Designing a minibinder against a Nocardiopsis anti-sigma factor antagonist

Target sequence: MPDLTIASALHQSGLVLILDGEIDMATEAHFQDATTGALTTQPFGRVVLDCTDLRFIDSSGLRVLIRAHKFAKEQRALLVIAAAPPRVLQTLRITSLDTRIPVFGSVSQALAAPQTA

Starting binder, 94 residues: MRRRRRRRRDRRLRREFRRLARLLIRFLRTYYPDFWEQFREYRRHRRPGRRRFSPPQREIFNILEFLLWVLEDEDLEFGIEIARRVLERFRRAA

This is the structural model for those sequences.
């Protein structure tokens, strides 16, 4: 059974990847492929990770996030995190990923954020 | 000039990280000794094989594993940021 389902929704202000499940060693390749694909289709654009239903992320997923952030910069795109539940948000904060990747309380906030250099 | 400034910054950052690492190790040995011994063994062998950790222990392992990866990439500034936040969280929990 897959432990991670990823759907996409295209909005005027960016592409939303909807994450449902857990990101770990078993699913990180799926997560990496999805983020790379989304960023490739959004040069100068925005990719929002909707974490509403993301229950867990381990070090392998955190590595993918850092790499995706760097790739987004190469594409001159913006990768942001939205609606992370308390456990995931705590992990992002204690690992300082929240100082590298913008984190918003909601998808609406993430889609409305200015895209700055 | 730029190389010289980078070398000074790197030395300062390594010193700061070593200070934070000593504090973190002391804290883990004091409050989580069984976890610390398992983590040391993991580091020495570099073998995946997480034992069944309690949920708090899995959280600590996850964070420390990520920190090790950041330091292997020689991102000292990011590593120091993580170490500081980890120490702050542990101090509040103790």
């Amino acid at each position: 059974m897959p432990d991670l389902t990823i759907a996409s929704a295209l909005h005027q202000s960016g592409l939303v990847l909807i994450l449902d499940g857990e990101i770990d060693m078993a699913t990180e390749a799926h997560f990496q492929d999805a983020t790379t694909g989304a960023l490739t289709t959004q040069p100068f654009g925005r990719v929002v990770l909707d974490c509403t239903d993301l229950r867990f992320i381990d070090s392998s997923g955190l590595r993918v996030l850092i790499r995706a952030h760097k790739f987004a910069k190469e594409q001159r795109a913006l990768l942001v995190i939205a609606a992370a539940p308390p456990r995931v948000l705590q992990t992002l904060r204690i690992t300082s990923l929240d100082t590298r990747i913008p984190v918003f309380g909601s998808v609406s906030q993430a889609l409305a954020a200015p895209q700055t250099a | 000039m730029r190389r010289r400034r980078r070398r000074r910054r790197d030395r300062r950052l390594r010193r700061e990280f070593r200070r934070l690492a000593r504090l973190l190790i002391r804290f883990l040995r004091t409050y989580y000794p069984d976890f610390w011994e398992q983590f040391r063994e993991y580091r020495r062998h570099r073998r995946p094989g997480r034992r069944r950790f309690s949920p708090p222990q899995r959280e600590i392992f996850n964070i420390l594993e990520f920190l090790l990866w950041v330091l292997e990439d020689e991102d000292l500034e990011f590593g120091i940021e993580i170490a500081r936040r980890v120490l702050e969280r542990f101090r509040r929990a103790a």

The site on this anti-sigma factor antagonist includes the hydrophobic residues L62, I66, I94 and L97, along with polar and charged ones such as S59, R87, T95, S96, D98 and R100. The binder meets it with helix 3, notably through N62, E65 and F66, and helix 4, through residues from F78 to R89. All structures and binding effects described here are computed predictions, not measurements. Each round modifies the running best and is compared with it.

Q: What does N62->H/V70->I do in binder helix 3?

A: The pair is predicted to be deleterious. Binder N62 hydrogen-bonds to the backbone of target I57 and S59, whereas histidine only lies against target F56 and D58. Position 70 makes no lasting contact with either side chain. The missing hydrogen bonds may matter, but either substitution could be responsible.

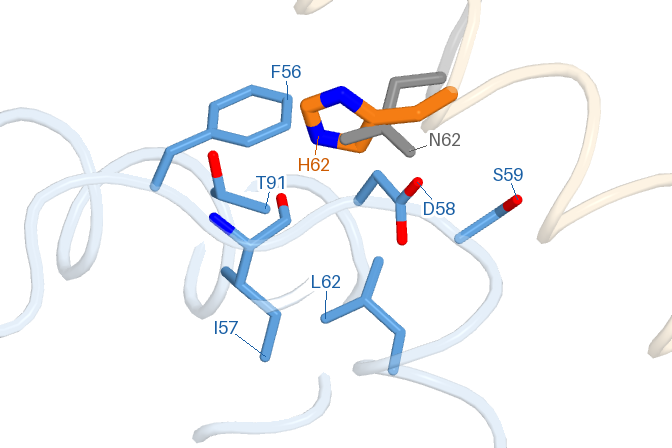
N62->H near target F56, I57, D58 and S59, with the old side chain gray, the new one orange and target residues blue. The close-ups each come from a single predicted structure, whose polar contacts are dashed; some don't hold up in repeat predictions, and the text doesn't count them.

Q: How does V86->A fare in binder helix 4?

A: It is a predicted loss. Valine rests on target I94, which alanine hardly reaches. Other contacts go too, including the salt bridge from binder E59 to target R87, so the valine may help seat both helices.

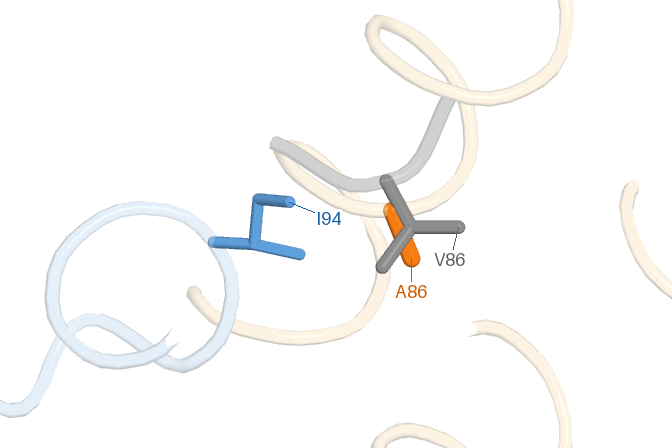
V86->A beside target I94.

Q: What about I82->A, one turn earlier?

A: This is predicted to be severely damaging. Binder I82 sits against target T95, and with alanine no reliable binding arrangement emerges. The larger hydrophobic side chain probably fills space that a methyl group cannot.

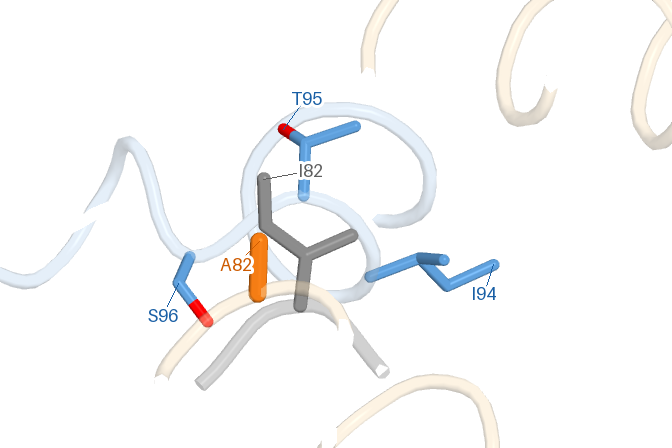
I82->A near target I94, T95 and S96.

Q: What happens when N62->H/I82->A are combined?

A: A large loss is predicted. The model cannot place the binder with confidence, so new contacts cannot be read. I82->A does this alone, which leaves the histidine's share unknown.

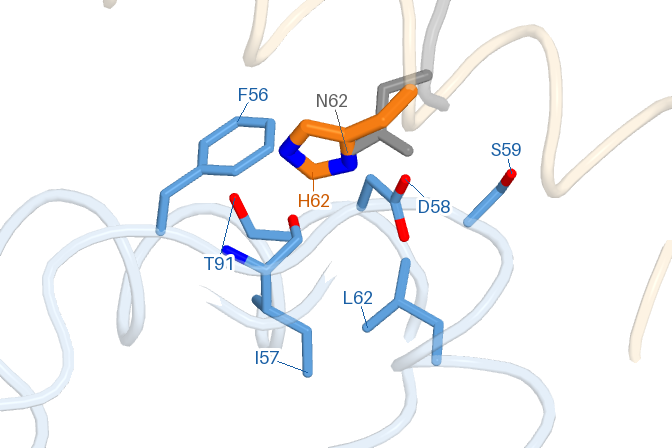
N62->H near target F56, I57, D58 and S59.

Q: What follows from F66->Y in binder helix 3?

A: The substitution is predicted to be strongly deleterious. Binder F66 nestles among target L62, R63, I66, T95 and L97, while the tyrosine variant has no dependable placement. This largely nonpolar pocket may offer the added hydroxyl neither room nor a hydrogen-bond partner.

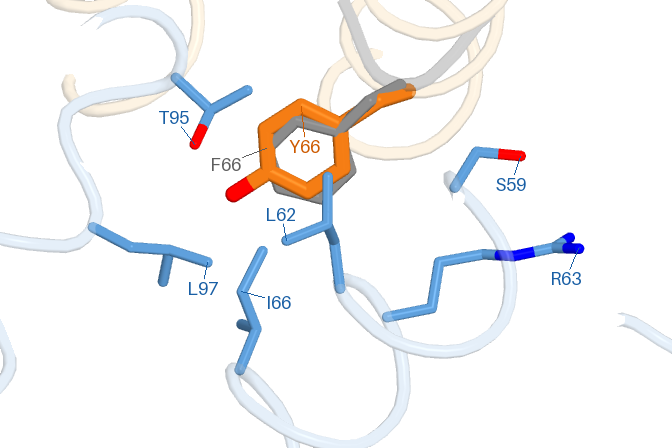
F66->Y among target L62, R63, I66, T95 and L97.

Q: How does R50->P affect a binder loop?

A: It is predicted to be neutral. Neither residue holds on to the target, and loops often accommodate proline. Binder R85 gives up its hydrogen bond to target S96 at no evident cost. The starting design remains the running best.

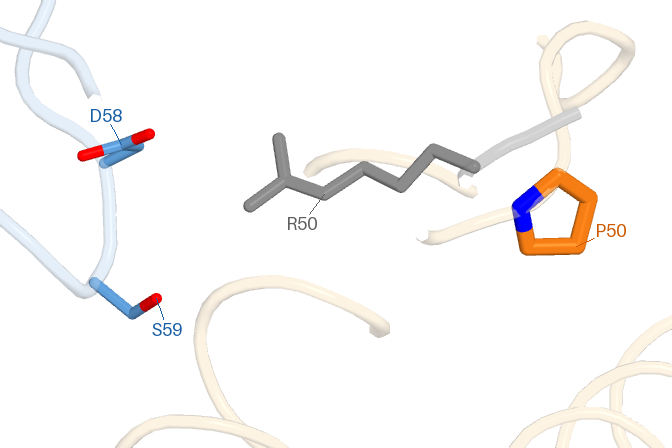
R50->P with target D58 and S59.

Q: And E65->P, within binder helix 3?

A: Here the predicted loss is large. Proline still touches target S59 but lacks glutamate's hydrogen bond to it, and binder F66 and F78 both leave target I66. New salt bridges from binder R47 to target E22 and D24 do not compensate. Proline, having no backbone NH, may also distort the helix.

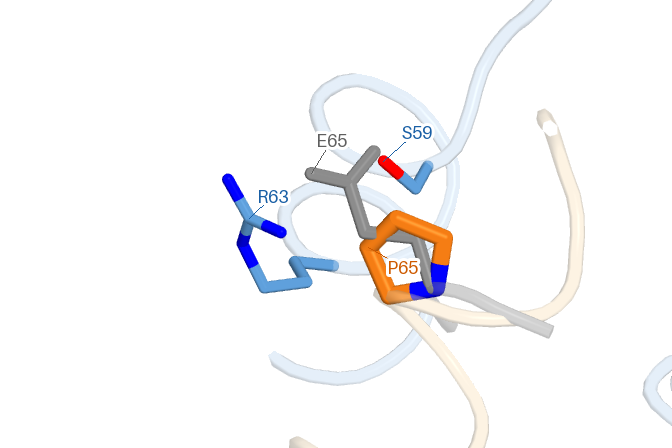
E65->P near target S59 and R63.

Q: What comes of E59->Q/L71->A, both in binder helix 3?

A: The pair is predicted to be beneficial and becomes the running best. Binder position 59 trades its salt bridge with target R87 for a hydrogen bond to target T91, while position 71 stays out of the interface. An uncharged amide may be easier to bury here, though neither substitution is tested alone.

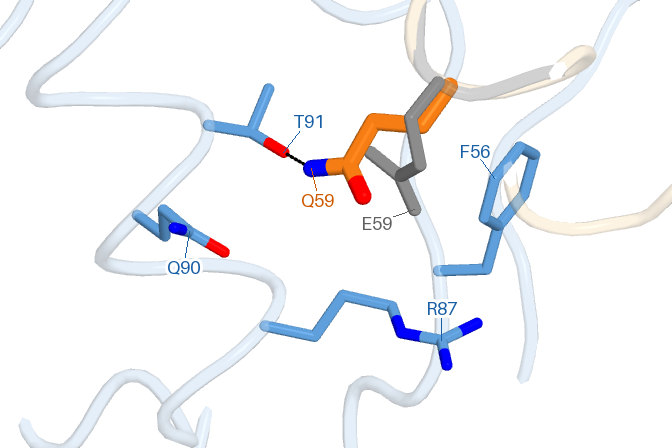
E59->Q near target R87, Q90 and T91.

Q: What does E81->G/R85->K do in binder helix 4?

A: It is predicted to be very damaging. Glycine loses binder E81's contacts with target S96, T99 and R100, including the R100 salt bridge. Lysine keeps a hydrogen bond to target S96 but drops arginine's links to target D98 and the R93 backbone. Glycine also tends to weaken helices, and the causes cannot be separated.

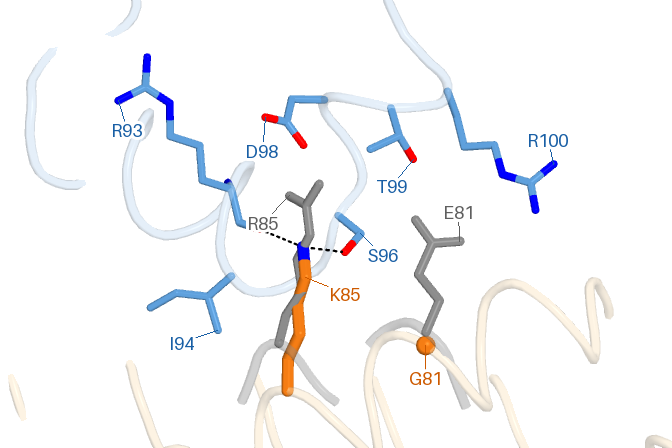
E81->G and R85->K near target R93, S96, D98, T99 and R100.

Q: How does P48->R/N62->H compare, in binder helices 2 and 3?

A: The pair is predicted to be tolerated, and is not kept. Histidine again exchanges the hydrogen bonds to target I57 and S59 for packing on target F56, while position 48 has no stable contact. Elsewhere, binder P56 meets target R87. A level result could conceal opposing effects.

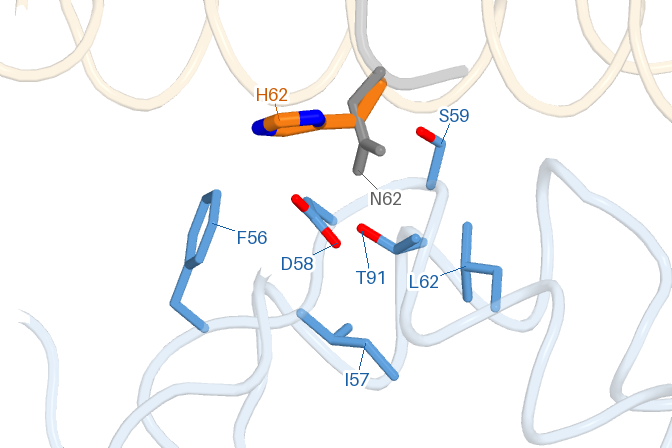
N62->H near target F56, I57, D58 and S59.

Q: What does I82->A do in the present running best?

A: It is far inferior by the score. Alanine still touches target T95, but binder F66 loses target L97 and binder E81 loses its salt bridge to target R100. Isoleucine's bulk seems to support its neighbours' contacts.

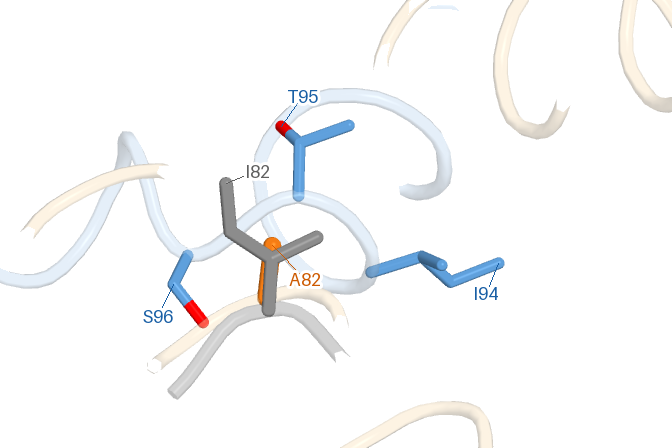
I82->A near target I94, T95 and S96.

Q: What about V70->I/R85->S, spanning binder helices 3 and 4?

A: A large loss is predicted. Serine replaces binder R85's links to target R93, S96 and D98 with a hydrogen bond to the target I94 backbone. Binder V70 grazes target I66, and isoleucine makes no persistent contact. This round alone cannot apportion the loss.

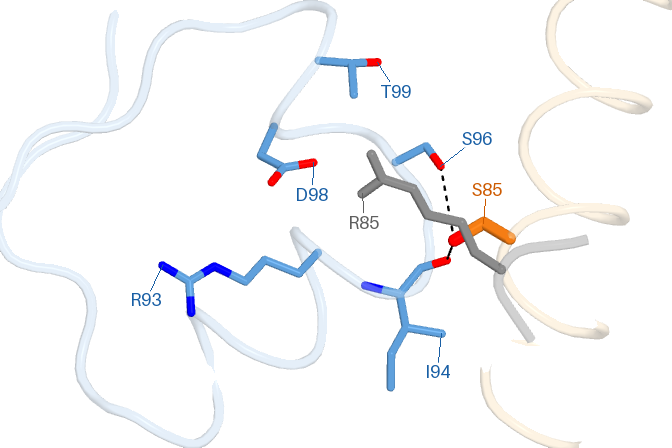
R85->S near target R93, I94, S96 and D98.

Q: How does E65->R fare in binder helix 3?

A: It is predicted to be deleterious. Glutamate's hydrogen bond to target S59 disappears, and arginine only brushes that serine. Arginine is a poor acceptor, and its charge may sit badly near target R63.

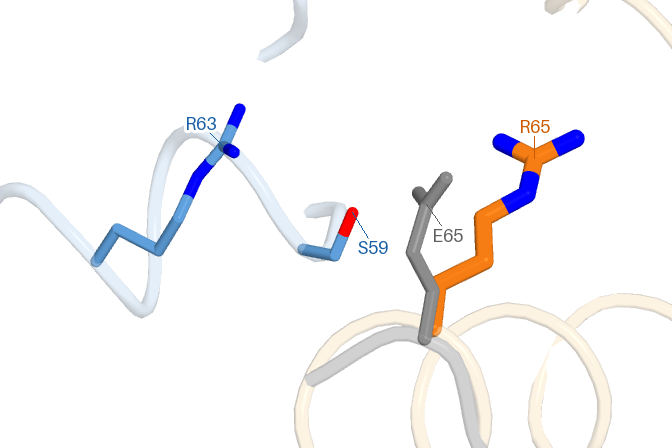
E65->R near target S59 and R63.

Q: What does R85->S do by itself?

A: It is predicted to be neutral, and is not carried forward. Serine again bonds to the target I94 backbone, so the salt bridge to target D98 appears dispensable. The earlier loss therefore points to V70->I, alone or in combination, although the contacts do not show why.

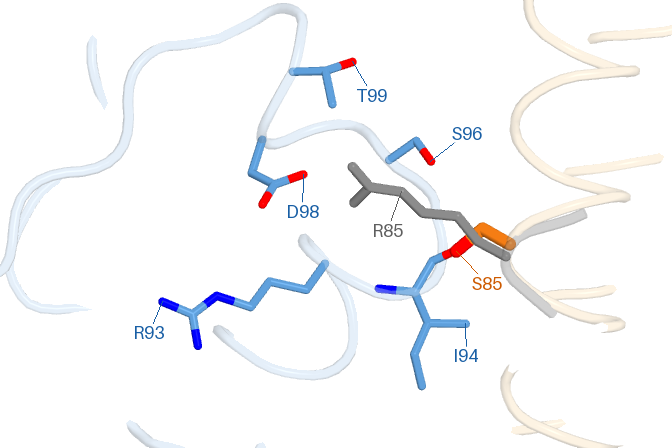
R85->S near target R93, I94, S96 and D98.

Q: And P48->R by itself, in binder helix 2?

A: It brings a predicted gain and joins the running best. Arginine makes no lasting target contact, but binder R46 now lies on target M25, and binder P55 and P56 on target R87. Removing proline may let this segment settle differently. The earlier level result with N62->H now suggests that histidine carries a cost.

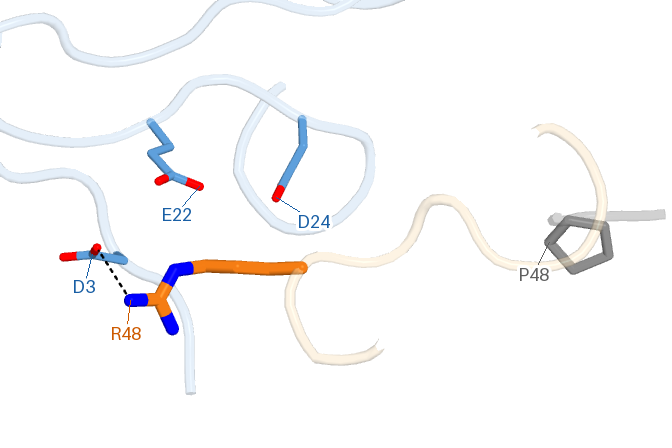
P48->R with target D3, E22 and D24, the old binder overlaid on the new pose.

Q: What follows from F39->Y, also in binder helix 2?

A: It is predicted to be advantageous and is carried forward. Neither ring engages the target, yet salt bridges appear from binder R58 to target E22 and from binder E74 to target K70. The effect is presumably indirect, and the contacts do not reveal how the hydroxyl produces it.

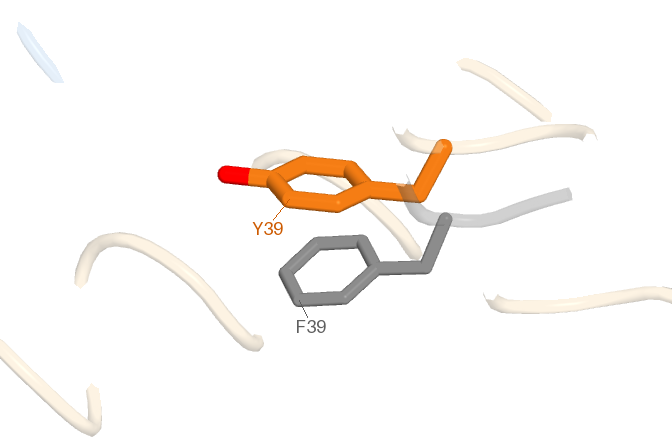
F39->Y, with no target residue close enough to be drawn.

Q: What does E65->N do in binder helix 3?

A: The predicted loss is large. The shorter asparagine scarcely reaches target S59 and loses the hydrogen bond, while binder N62 stops packing against that serine. All three replacements at position 65 forfeit this bond, suggesting that glutamate's reach and carboxylate both matter.

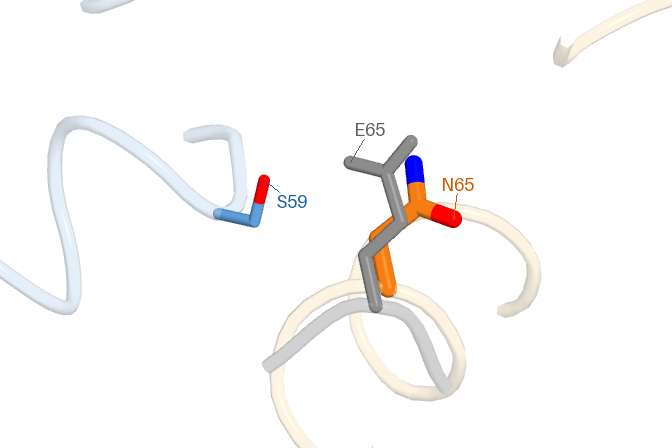
E65->N beside target S59.

The best design overall carries F39->Y/P48->R/E59->Q/L71->A. It is predicted to be far superior to the start, with a confidently modelled interface.

Final binder: MRRRRRRRRDRRLRREFRRLARLLIRFLRTYYPDFWEQYREYRRHRRRGRRRFSPPQRQIFNILEFLLWVAEDEDLEFGIEIARRVLERFRRAA

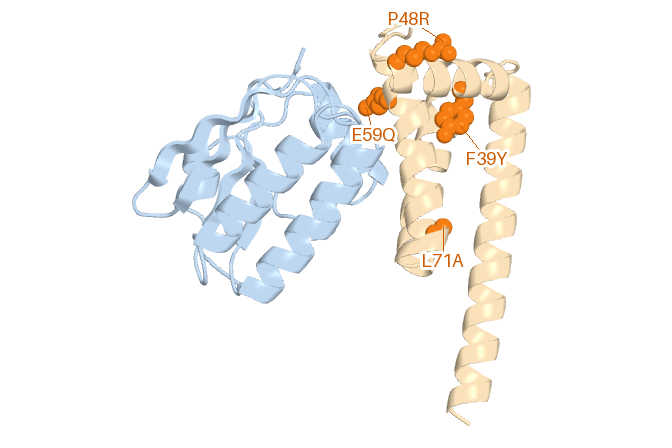
The final complex, with the target pale blue, the binder pale orange and side chains that differ from the start as orange spheres.

The predictions favor a well-filled hydrophobic centre: binder F66 among target L62, I66 and L97, binder I82 against target T95, and binder V86 beside target I94. Around it they favor binder E65 and N62 hydrogen-bonding to target S59. Binder Q59 near target T91 and E81 opposite target R100 also look suitable, though both are changed only in pairs. Binder position 85 accepts serine as well as arginine, and R48 and Y39 appear to help indirectly.

The predictions disfavor tyrosine at binder position 66, alanine at 82 or 86, and proline, arginine or asparagine at 65. With less certainty, they also argue against histidine at 62 and isoleucine at 70.